An aspartate on one of the target's helices stood at the edge of a largely nonpolar patch, offering a negative charge to the binder. The target was a 4Fe-4S ferredoxin-type domain-containing protein, and the binder was a 120-residue nanobody. All structures and binding effects described here are computed predictions, not measurements.

Target: MKMAKYKLQADVKKCIGCHSCEIACKQEFHLPVGPMPIRVVKIGPRMINGGLRTDYVPVFCKHCEDAPCIRACPEHALYKRPDGIVMVNKEKCIGCQLCIDACPINAPQFNPELGKIELCNLCAHRIEKGEKPLCVLVCPARCLYFGETTEVNKKMQEIKVKDVFNFK

Starting nanobody: QVQLQESGGGLVQAGGSLRLSCAASGRTDSILRIAWFRQTPGKEREFVAAIYWIDGTPLYADSVKGRLTISRGNAKNTVSLQMNVLKPDDTAVYYCAALGRDGTLYDLYWGQGTQVTVSS

Modelled complex:
Amino acid sequence: MKMAKYKLQADVKKCIGCHSCEIACKQEFHLPVGPMPIRVVKIGPRMINGGLRTDYVPVFCKHCEDAPCIRACPEHALYKRPDGIVMVNKEKCIGCQLCIDACPINAPQFNPELGKIELCNLCAHRIEKGEKPLCVLVCPARCLYFGETTEVNKKMQEIKVKDVFNFK
Amino acid sequence: QVQLQESGGGLVQAGGSLRLSCAASGRTDSILRIAWFRQTPGKEREFVAAIYWIDGTPLYADSVKGRLTISRGNAKNTVSLQMNVLKPDDTAVYYCAALGRDGTLYDLYWGQGTQVTVSS
């Protein structure tokens, strides 16, 4: 198994907690209240340098090379495409939710209307047409980066270098 | 490794009760969850119930809610599935499975199954 072809990555420092990515994802996949394949986790408020600080982290499937959710699935409903995207075959999914427990960030989400698991698929139906995932397009802070893995890695390294130099 | 052995299956009349047990051995300290599944020949496997190993928090499939109770068993390293008001549709082979940590990865370990037959 090779490095995944595509990568979605957040620059957490830019996230403003608006939840637009969650809403766009739920609308695109017609999801009910509950499951959010991308979700924004609030951290804080906490006291830092004499002021209150709240951080927001977009959490979504990382499409792991050795995916614990796949290993945990009794029906092999979770599988990996040749390009590295982890997918859910809902016809095979029996709703046991073991994959949620196996994932260190709990990226799989339970859909109570279907009794099935939902998971970010990098908007496979869009990227196959050369379009970007909706969460990337709707983010007003432009904190979500999508593309080929090596290009996203380069972009994230550039951001990290600029942050270090601008910190002063 | 985790090893699992089911017991308590058998023949029971409709409306009756049966208690299944799943005994875990091996690296039982690595277990996160124990789950029960059932399967009738020619049909897809069905999720029944699961229990979080450390604190006993249960999860039930909608089809069995209210009739079946999953809990930690009285014996060490066991999980119990109490099945009440049994119906012919509950007839199946019942399997327990453990989600356990093996090194840096999670794996699913299976028992061999126990037959439950509910006669009308």
């Amino acid at each position: 198994m090779k490095m995944a072809k595509y990568k979605l990555q957040a620059d957490v420092k830019k996230c403003i907690g608006c939840h637009s990515c969650e809403i766009a994802c739920k609308q695109e996949f017609h999801l009910p209240v509950g499951p959010m394949p991308i979700r924004v986790v609030k951290i804080g408020p906490r006291m830092i340098n004499g002021g209150l600080r709240t951080d927001y982290v977009p959490v979504f499937c990382k499409h792991c090379e050795d995916a614990p959710c796949i290993r945990a699935c009794p029906e092999h409903a979770l599988y990996k495409r040749p390009d590295g995207i982890v997918m859910v075959n809902k016809e095979k999914c029996i709703g046991c939710q073991l994959c949620i427990d196996a994932c260190p960030i709990n990226a799989p989400q339970f859909n109570p209307e279907l009794g099935k698991i939902e998971l970010c698929n990098l908007c496979a139906h869009r990227i196959e047409k050369g379009e970007k995932p909706l969460c990337v397009l709707v983010c007003p802070a432009r904190c979500l980066y999508f593309g080929e893995t090596t290009e996203v890695n380069k972009k994230m390294q550039e951001i990290k270098v600029k942050d270090v130099f601008n910190f002063k | 490794q985790v090893q699992l052995q089911e017991s308590g299956g058998g023949l029971v009349q409709a409306g009756g009760s049966l208690r299944l047990s799943c005994a875990a051995s091996g690296r039982t300290d690595s277990i996160l969850r124990i789950a029960w599944f059932r399967q009738t020949p020619g049909k897809e496997r069905e999720f029944v119930a699961a229990i979080y190993w450390i604190d006993g928090t249960p999860l039930y499939a909608d089809s069995v809610k209210g009739r079946l109770t999953i809990s930690r068993g009285n014996a060490k390293n066991t999980v119990s599935l109490q099945m009440n008001v049994l119906k012919p549709d509950d007839t199946a082979v019942y399997y327990c499975a453990a989600l356990g940590r093996d090194g840096t990865l999670y794996d699913l370990y299976w028992g061999q199954g126990t037959q439950v037959t509910v006669s009308s």

Numbering is sequential along each chain, not by an antibody scheme. The aspartate was the target's Asp101, with Arg71, Leu98 and Ala102 on helices nearby and Pro74, Glu75, Ile94 and Cys96 in loops. All mutations were in the nanobody.

Trial 1 made four CDR3 mutations: L105H, Y106H, D107T and L108Y. Leu105 had touched the target's Asp66 and Arg71, and Tyr106 its Ala102, with a backbone hydrogen bond to Arg71. Asp107 had formed a salt bridge with Arg71, and Leu108 had rested on Pro74 and Leu98. The set was predicted to destabilize the complex greatly. No reliable pose emerged. Losing a charge pair while making nonpolar contacts more polar may have contributed.

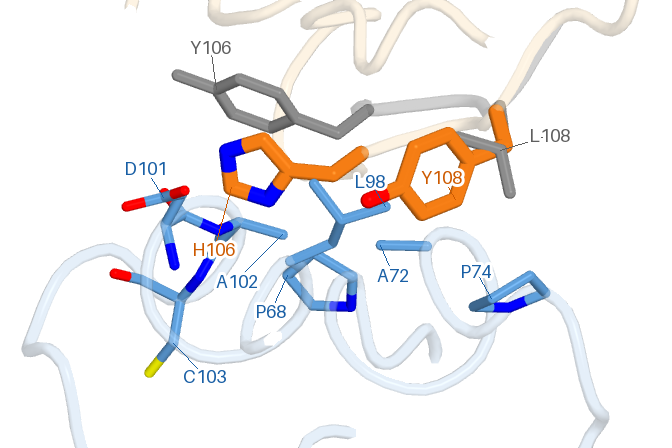
L108Y and Y106H overlaid on the earlier pose near target Pro74, Leu98 and Ala102, with old side chains gray, new ones orange and target residues blue. Here and below, any dashes link polar atoms that lie close in one sampled model; the text counts only contacts that most of the models share.

Trial 2 combined R33P, L59I, L105R and D107E. Arg33 in CDR1 had touched the target's Leu98 and paired with Asp101, Leu59 in CDR2 had met Gln97, and Leu105 and Asp107 had both contacted Arg71. The calculation strongly disfavored this variant and could not place it confidently. Proline cannot form a salt bridge, and Arg105 might have repelled the target's arginine.

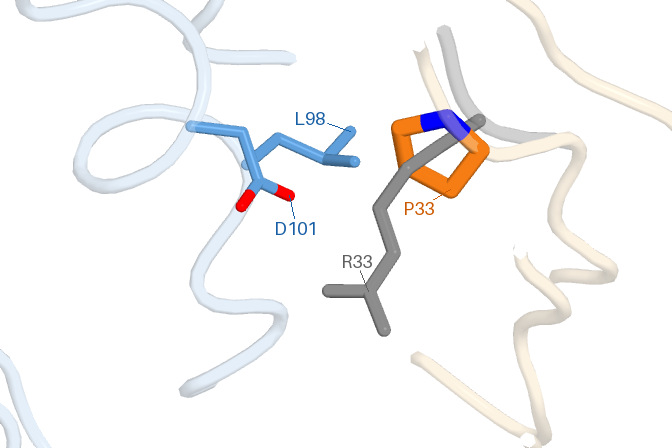
R33P overlaid on the earlier pose, with target Leu98 and Asp101.

Trial 3 introduced R33K, L59S, L105K and Y106N, replacing the side chains that met the target's Asp101, Gln97, Arg71 and Ala102, respectively. Together they were predicted to strengthen binding, and this became the best design so far. Lys33 kept the salt bridge but left Leu98, which the nanobody's Phe37 now reached. Ser59 had no lasting contact, and Lys105 touched only Arg71. Asn106 retained the backbone bond to Arg71, reached Pro68 and added a hydrogen bond to the backbone of Ala102. That bond may have helped, though the credit belonged to the set.

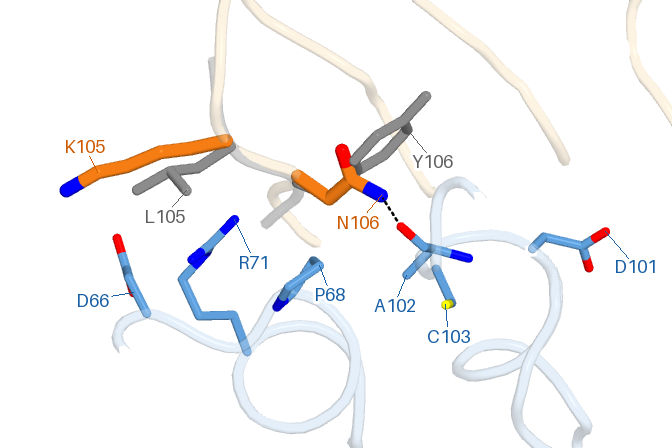
Y106N and L105K, with target Asp66, Pro68, Arg71 and Ala102.

Trial 4 applied N106Y to this new design, replacing the asparagine bonded to the target's Arg71 and Ala102. The mutation was expected to hurt. Tyrosine still touched Pro68 and Ala102 and bonded to Arg71, but the bond to Ala102 disappeared, and the nanobody's Lys105 now lay close to the like-charged Arg71. Either effect could explain the cost in this setting.

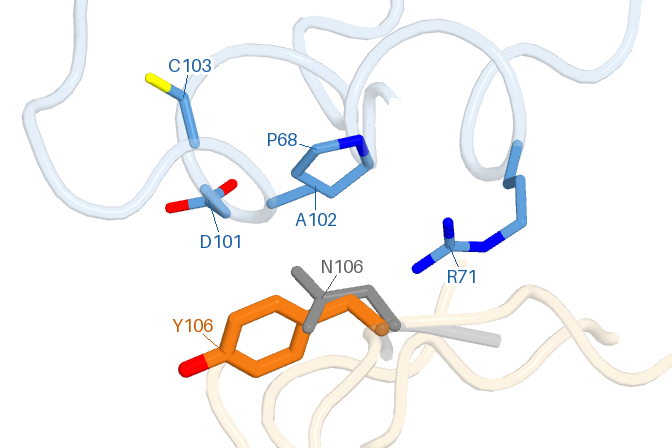
N106Y, with target Pro68, Arg71 and Ala102.

Trial 5 joined L32K, K33R and K105L. Leu32 had grazed the target's Asp101, Lys33 had paired with it, and Lys105 had leaned on Arg71. Binding was predicted to weaken sharply. With no trustworthy pose, this trial alone could not show which mutation was responsible.

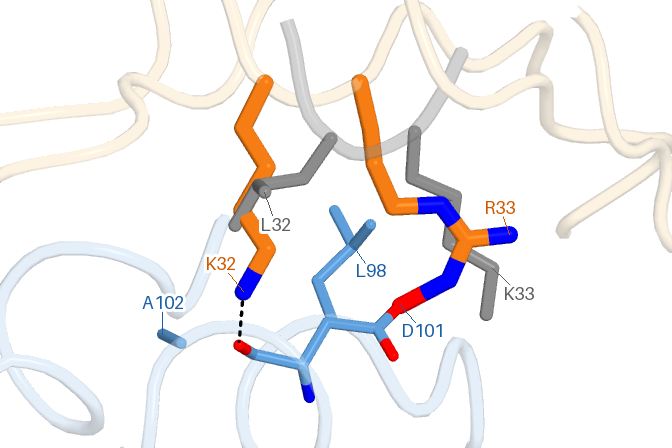
K33R and L32K, with target Leu98, Asp101 and Ala102.

Trial 6 tested S59L alone, at a CDR2 serine with no persistent target contact. It was strongly disfavored by the calculation, and its pose was uncertain. The contacts did not explain this, especially as the starting design had carried leucine here.

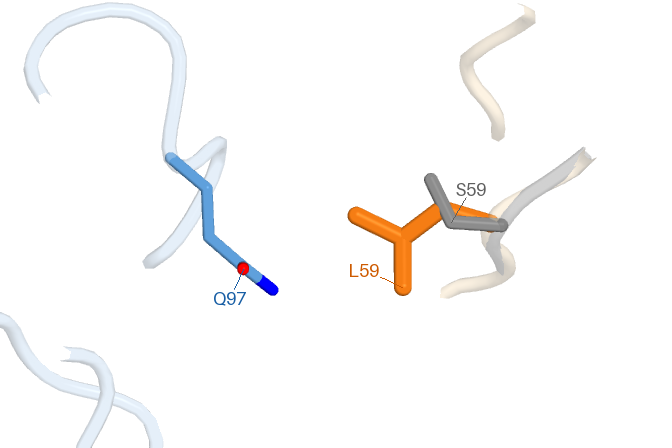
S59L overlaid on the earlier pose, with target Gln97.

Trial 7 isolated K33R, exchanging the lysine paired with the target's Asp101 for another positive residue. This was predicted to destabilize the complex severely, and no dependable pose was found. Arginine had made the salt bridge in the starting design, so its broader tip perhaps fitted poorly only among the changed neighbors. This mutation could also account for trial 5.

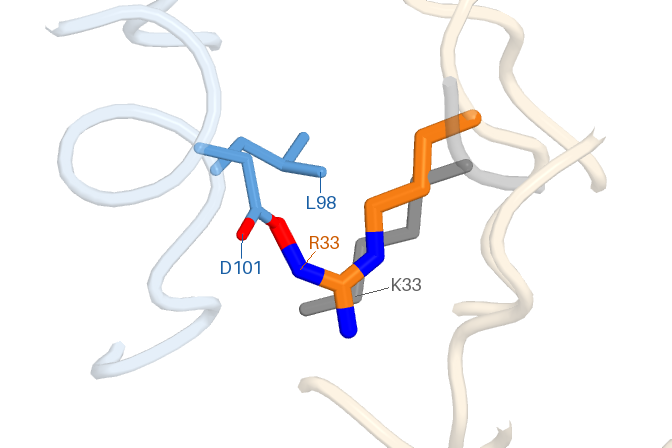
K33R, with target Leu98 and Asp101.

Trial 8 brought together K33G, L99S and L108M. Lys33 had paired with the target's Asp101, Leu99 in CDR3 had covered Leu98, Asp101 and Ala102, and Leu108 had touched Pro74 and Leu98. The combination was expected to hurt badly. It could not be positioned reliably, plausibly because it removed both a charge and nonpolar bulk.

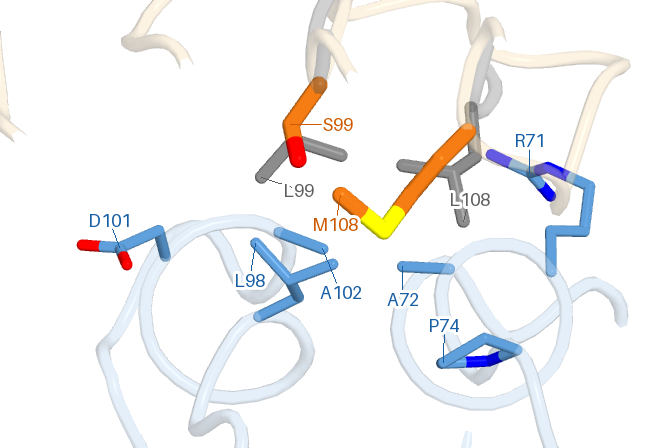
L99S and L108M overlaid on the earlier pose, with target Pro74, Leu98, Asp101 and Ala102.

Trial 9 comprised K33R, R101M, T104Q and K105D. Besides the salt bridge from Lys33, the nanobody's Arg101 had brushed the target's Ala102, Thr104 had brushed Arg71, and Lys105 had rested against Arg71. A large loss of binding was predicted, with no credible pose. Aspartate might suit a neighboring arginine, but K33R, already costly alone, could have masked any benefit.

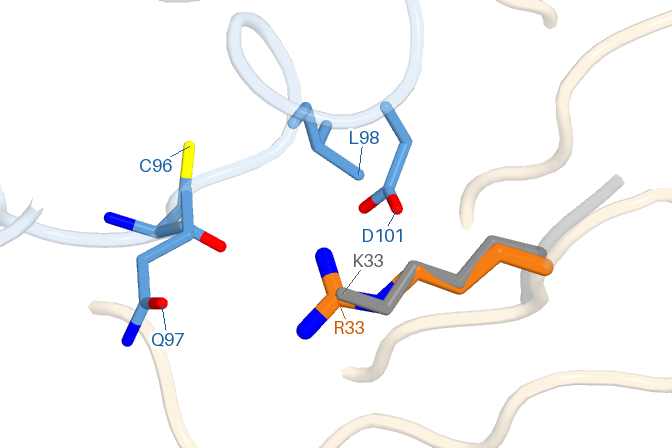
K33R overlaid on the earlier pose, with target Cys96, Gln97, Leu98 and Asp101.

Trial 10 made only L108M, at the leucine lying against the target's Pro74 and Leu98. The calculation heavily disfavored it and left the pose unresolved. Methionine is also nonpolar, but longer and more flexible, so leucine's branched shape probably mattered.

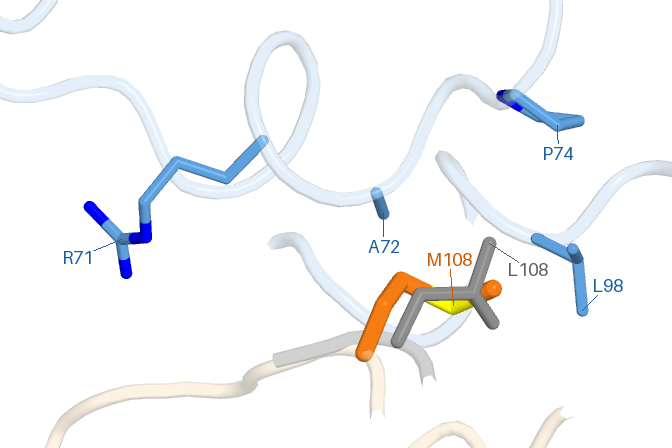
L108M, with target Arg71, Ala72, Pro74 and Leu98.

Trial 11 combined L99Y, N106M and L108F. The two leucines had covered the target's surface from Pro74 to Ala102, and Asn106 had bonded to Arg71 and Ala102. The complex was predicted to be far less stable. No convincing pose remained. The aromatic rings may have been too bulky, and methionine lacked asparagine's hydrogen-bonding amide.

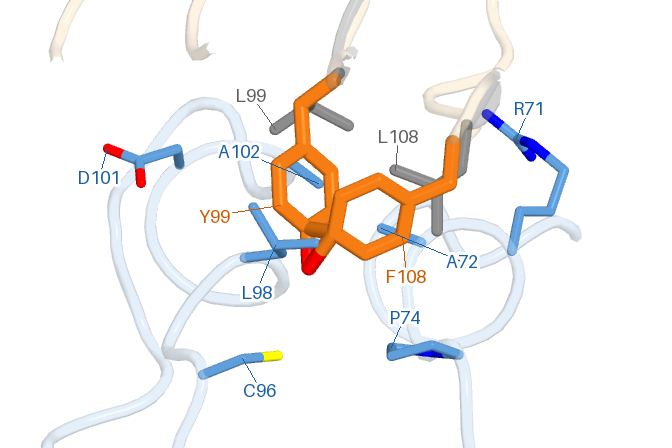
L99Y and L108F overlaid on the earlier pose, with target Ala72, Pro74, Leu98 and Ala102.

Trial 12 made L99G, N106Q and L108F, again replacing both leucines on the target's Leu98 and the asparagine on Ala102. These were expected to hurt considerably, and the placement was unreliable. Glycine could have left a gap while phenylalanine crowded its surroundings, but the effects were not separable.

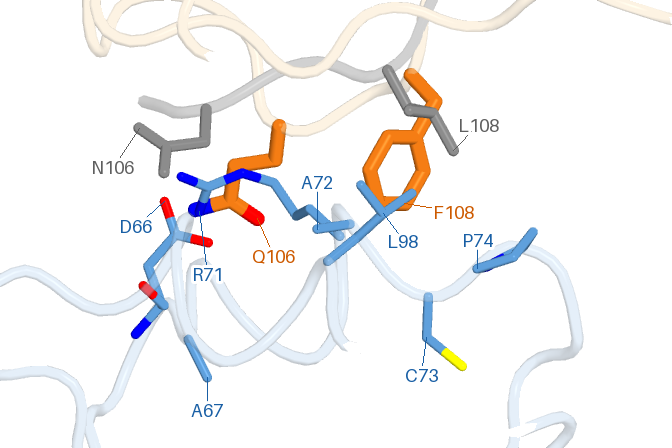
N106Q and L108F overlaid on the earlier pose, with target Arg71, Ala72, Pro74 and Leu98.

Trial 13 tested L32K alone, where leucine had only skimmed the target's Asp101. Predicted binding was essentially unchanged, and the mutation was not kept. Lys32 lay against Asp101 and hydrogen-bonded to its backbone. The cost of removing water from the lysine may have offset that bond.

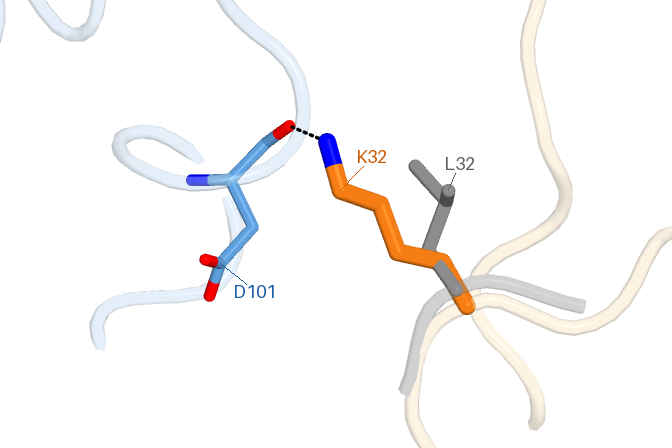
L32K, with target Asp101.

Trial 14 grouped L32K, K105L and N106Y. Leu32 had skimmed the target's Asp101, Lys105 had touched Arg71, and Asn106 had met Pro68 and bonded to Arg71 and Ala102. The trio was predicted to stabilize the complex and became the best design so far. Lys32 again bonded to the backbone of Asp101, Leu105 spread across Asp66, Pro68 and Arg71, and Tyr106 touched only Ala102. Since L32K alone had been neutral and N106Y unfavorable, the gain probably depended on the combination, with Leu105 removing the like-charge encounter of trial 4.

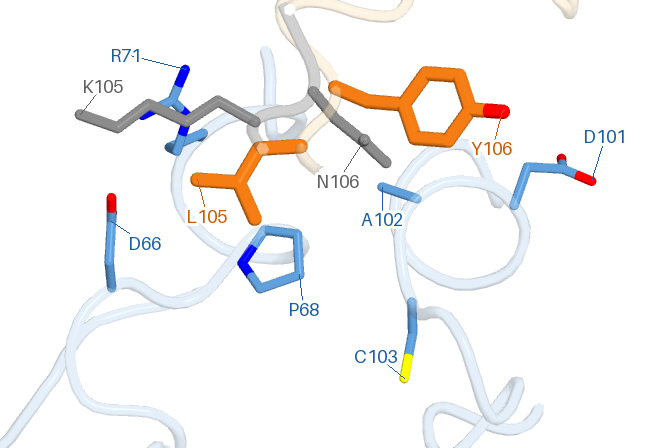
N106Y and K105L, with target Asp66, Pro68, Arg71 and Ala102.

Trial 15 added G100A, at a CDR3 glycine with no regular target contact. The calculation favored it, making this the best design so far. Alanine made no lasting contact either, so contacts did not explain the gain. It may have steadied the loop by restricting backbone motion.

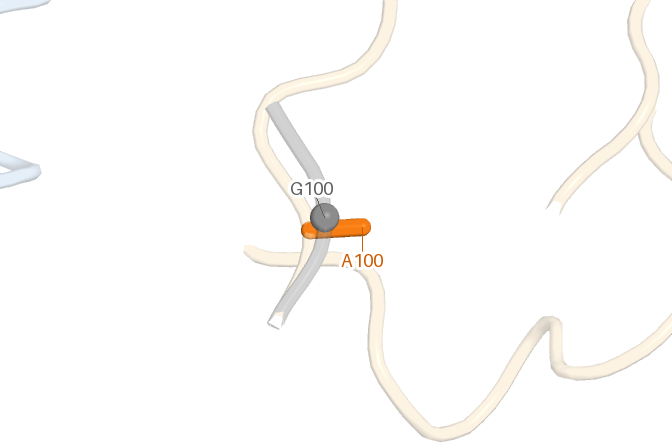
G100A, with no target residue close enough to be drawn.

Trial 16 tried L99G on that design, removing the side chain that lay on the target's Asp101 and Ala102. Binding was predicted to weaken greatly, and no secure pose was obtained. Glycine probably left this surface uncovered and loosened CDR3.

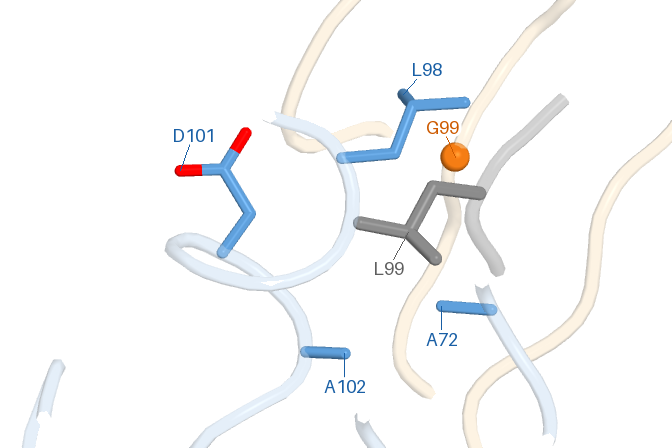
L99G, with target Ala72, Leu98, Asp101 and Ala102.

The best design overall came from trial 15. It had a confidently modelled interface and was predicted to bind far better than the start. It carried L32K, R33K, L59S and G100A, while positions 105 and 106 had returned to leucine and tyrosine.

Final nanobody: QVQLQESGGGLVQAGGSLRLSCAASGRTDSIKKIAWFRQTPGKEREFVAAIYWIDGTPSYADSVKGRLTISRGNAKNTVSLQMNVLKPDDTAVYYCAALARDGTLYDLYWGQGTQVTVSS

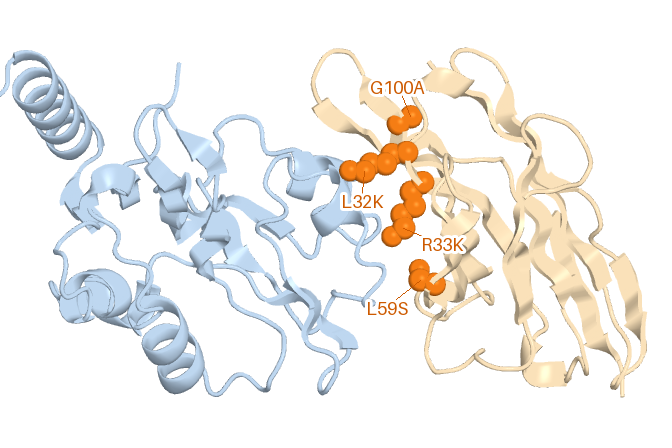
The final complex, with the target pale blue, the nanobody pale orange and side chains differing from the start as orange spheres.

Against this target, the predictions favored a nonpolar center bordered by complementary charges. The target's Asp101 took a salt bridge from Lys33 and hydrogen bonds from Lys32 and Tyr52. Its Arg71 paired with the nanobody's Asp102 and Asp107, and its Glu75 with Arg45. The nanobody's Leu99 and Leu108 covered the helical surface and Pro74, while framework Phe37, Phe47 and Trp110, never varied, lay over the loops. Leu105 with Tyr106, serine at 59 and alanine at 100 completed the preferred set. The calculations argued against replacing Leu99 or Leu108, restoring Arg33 or Leu59 in the trial 3 design, and placing Lys105 beside Tyr106, where its charge approached the target's Arg71.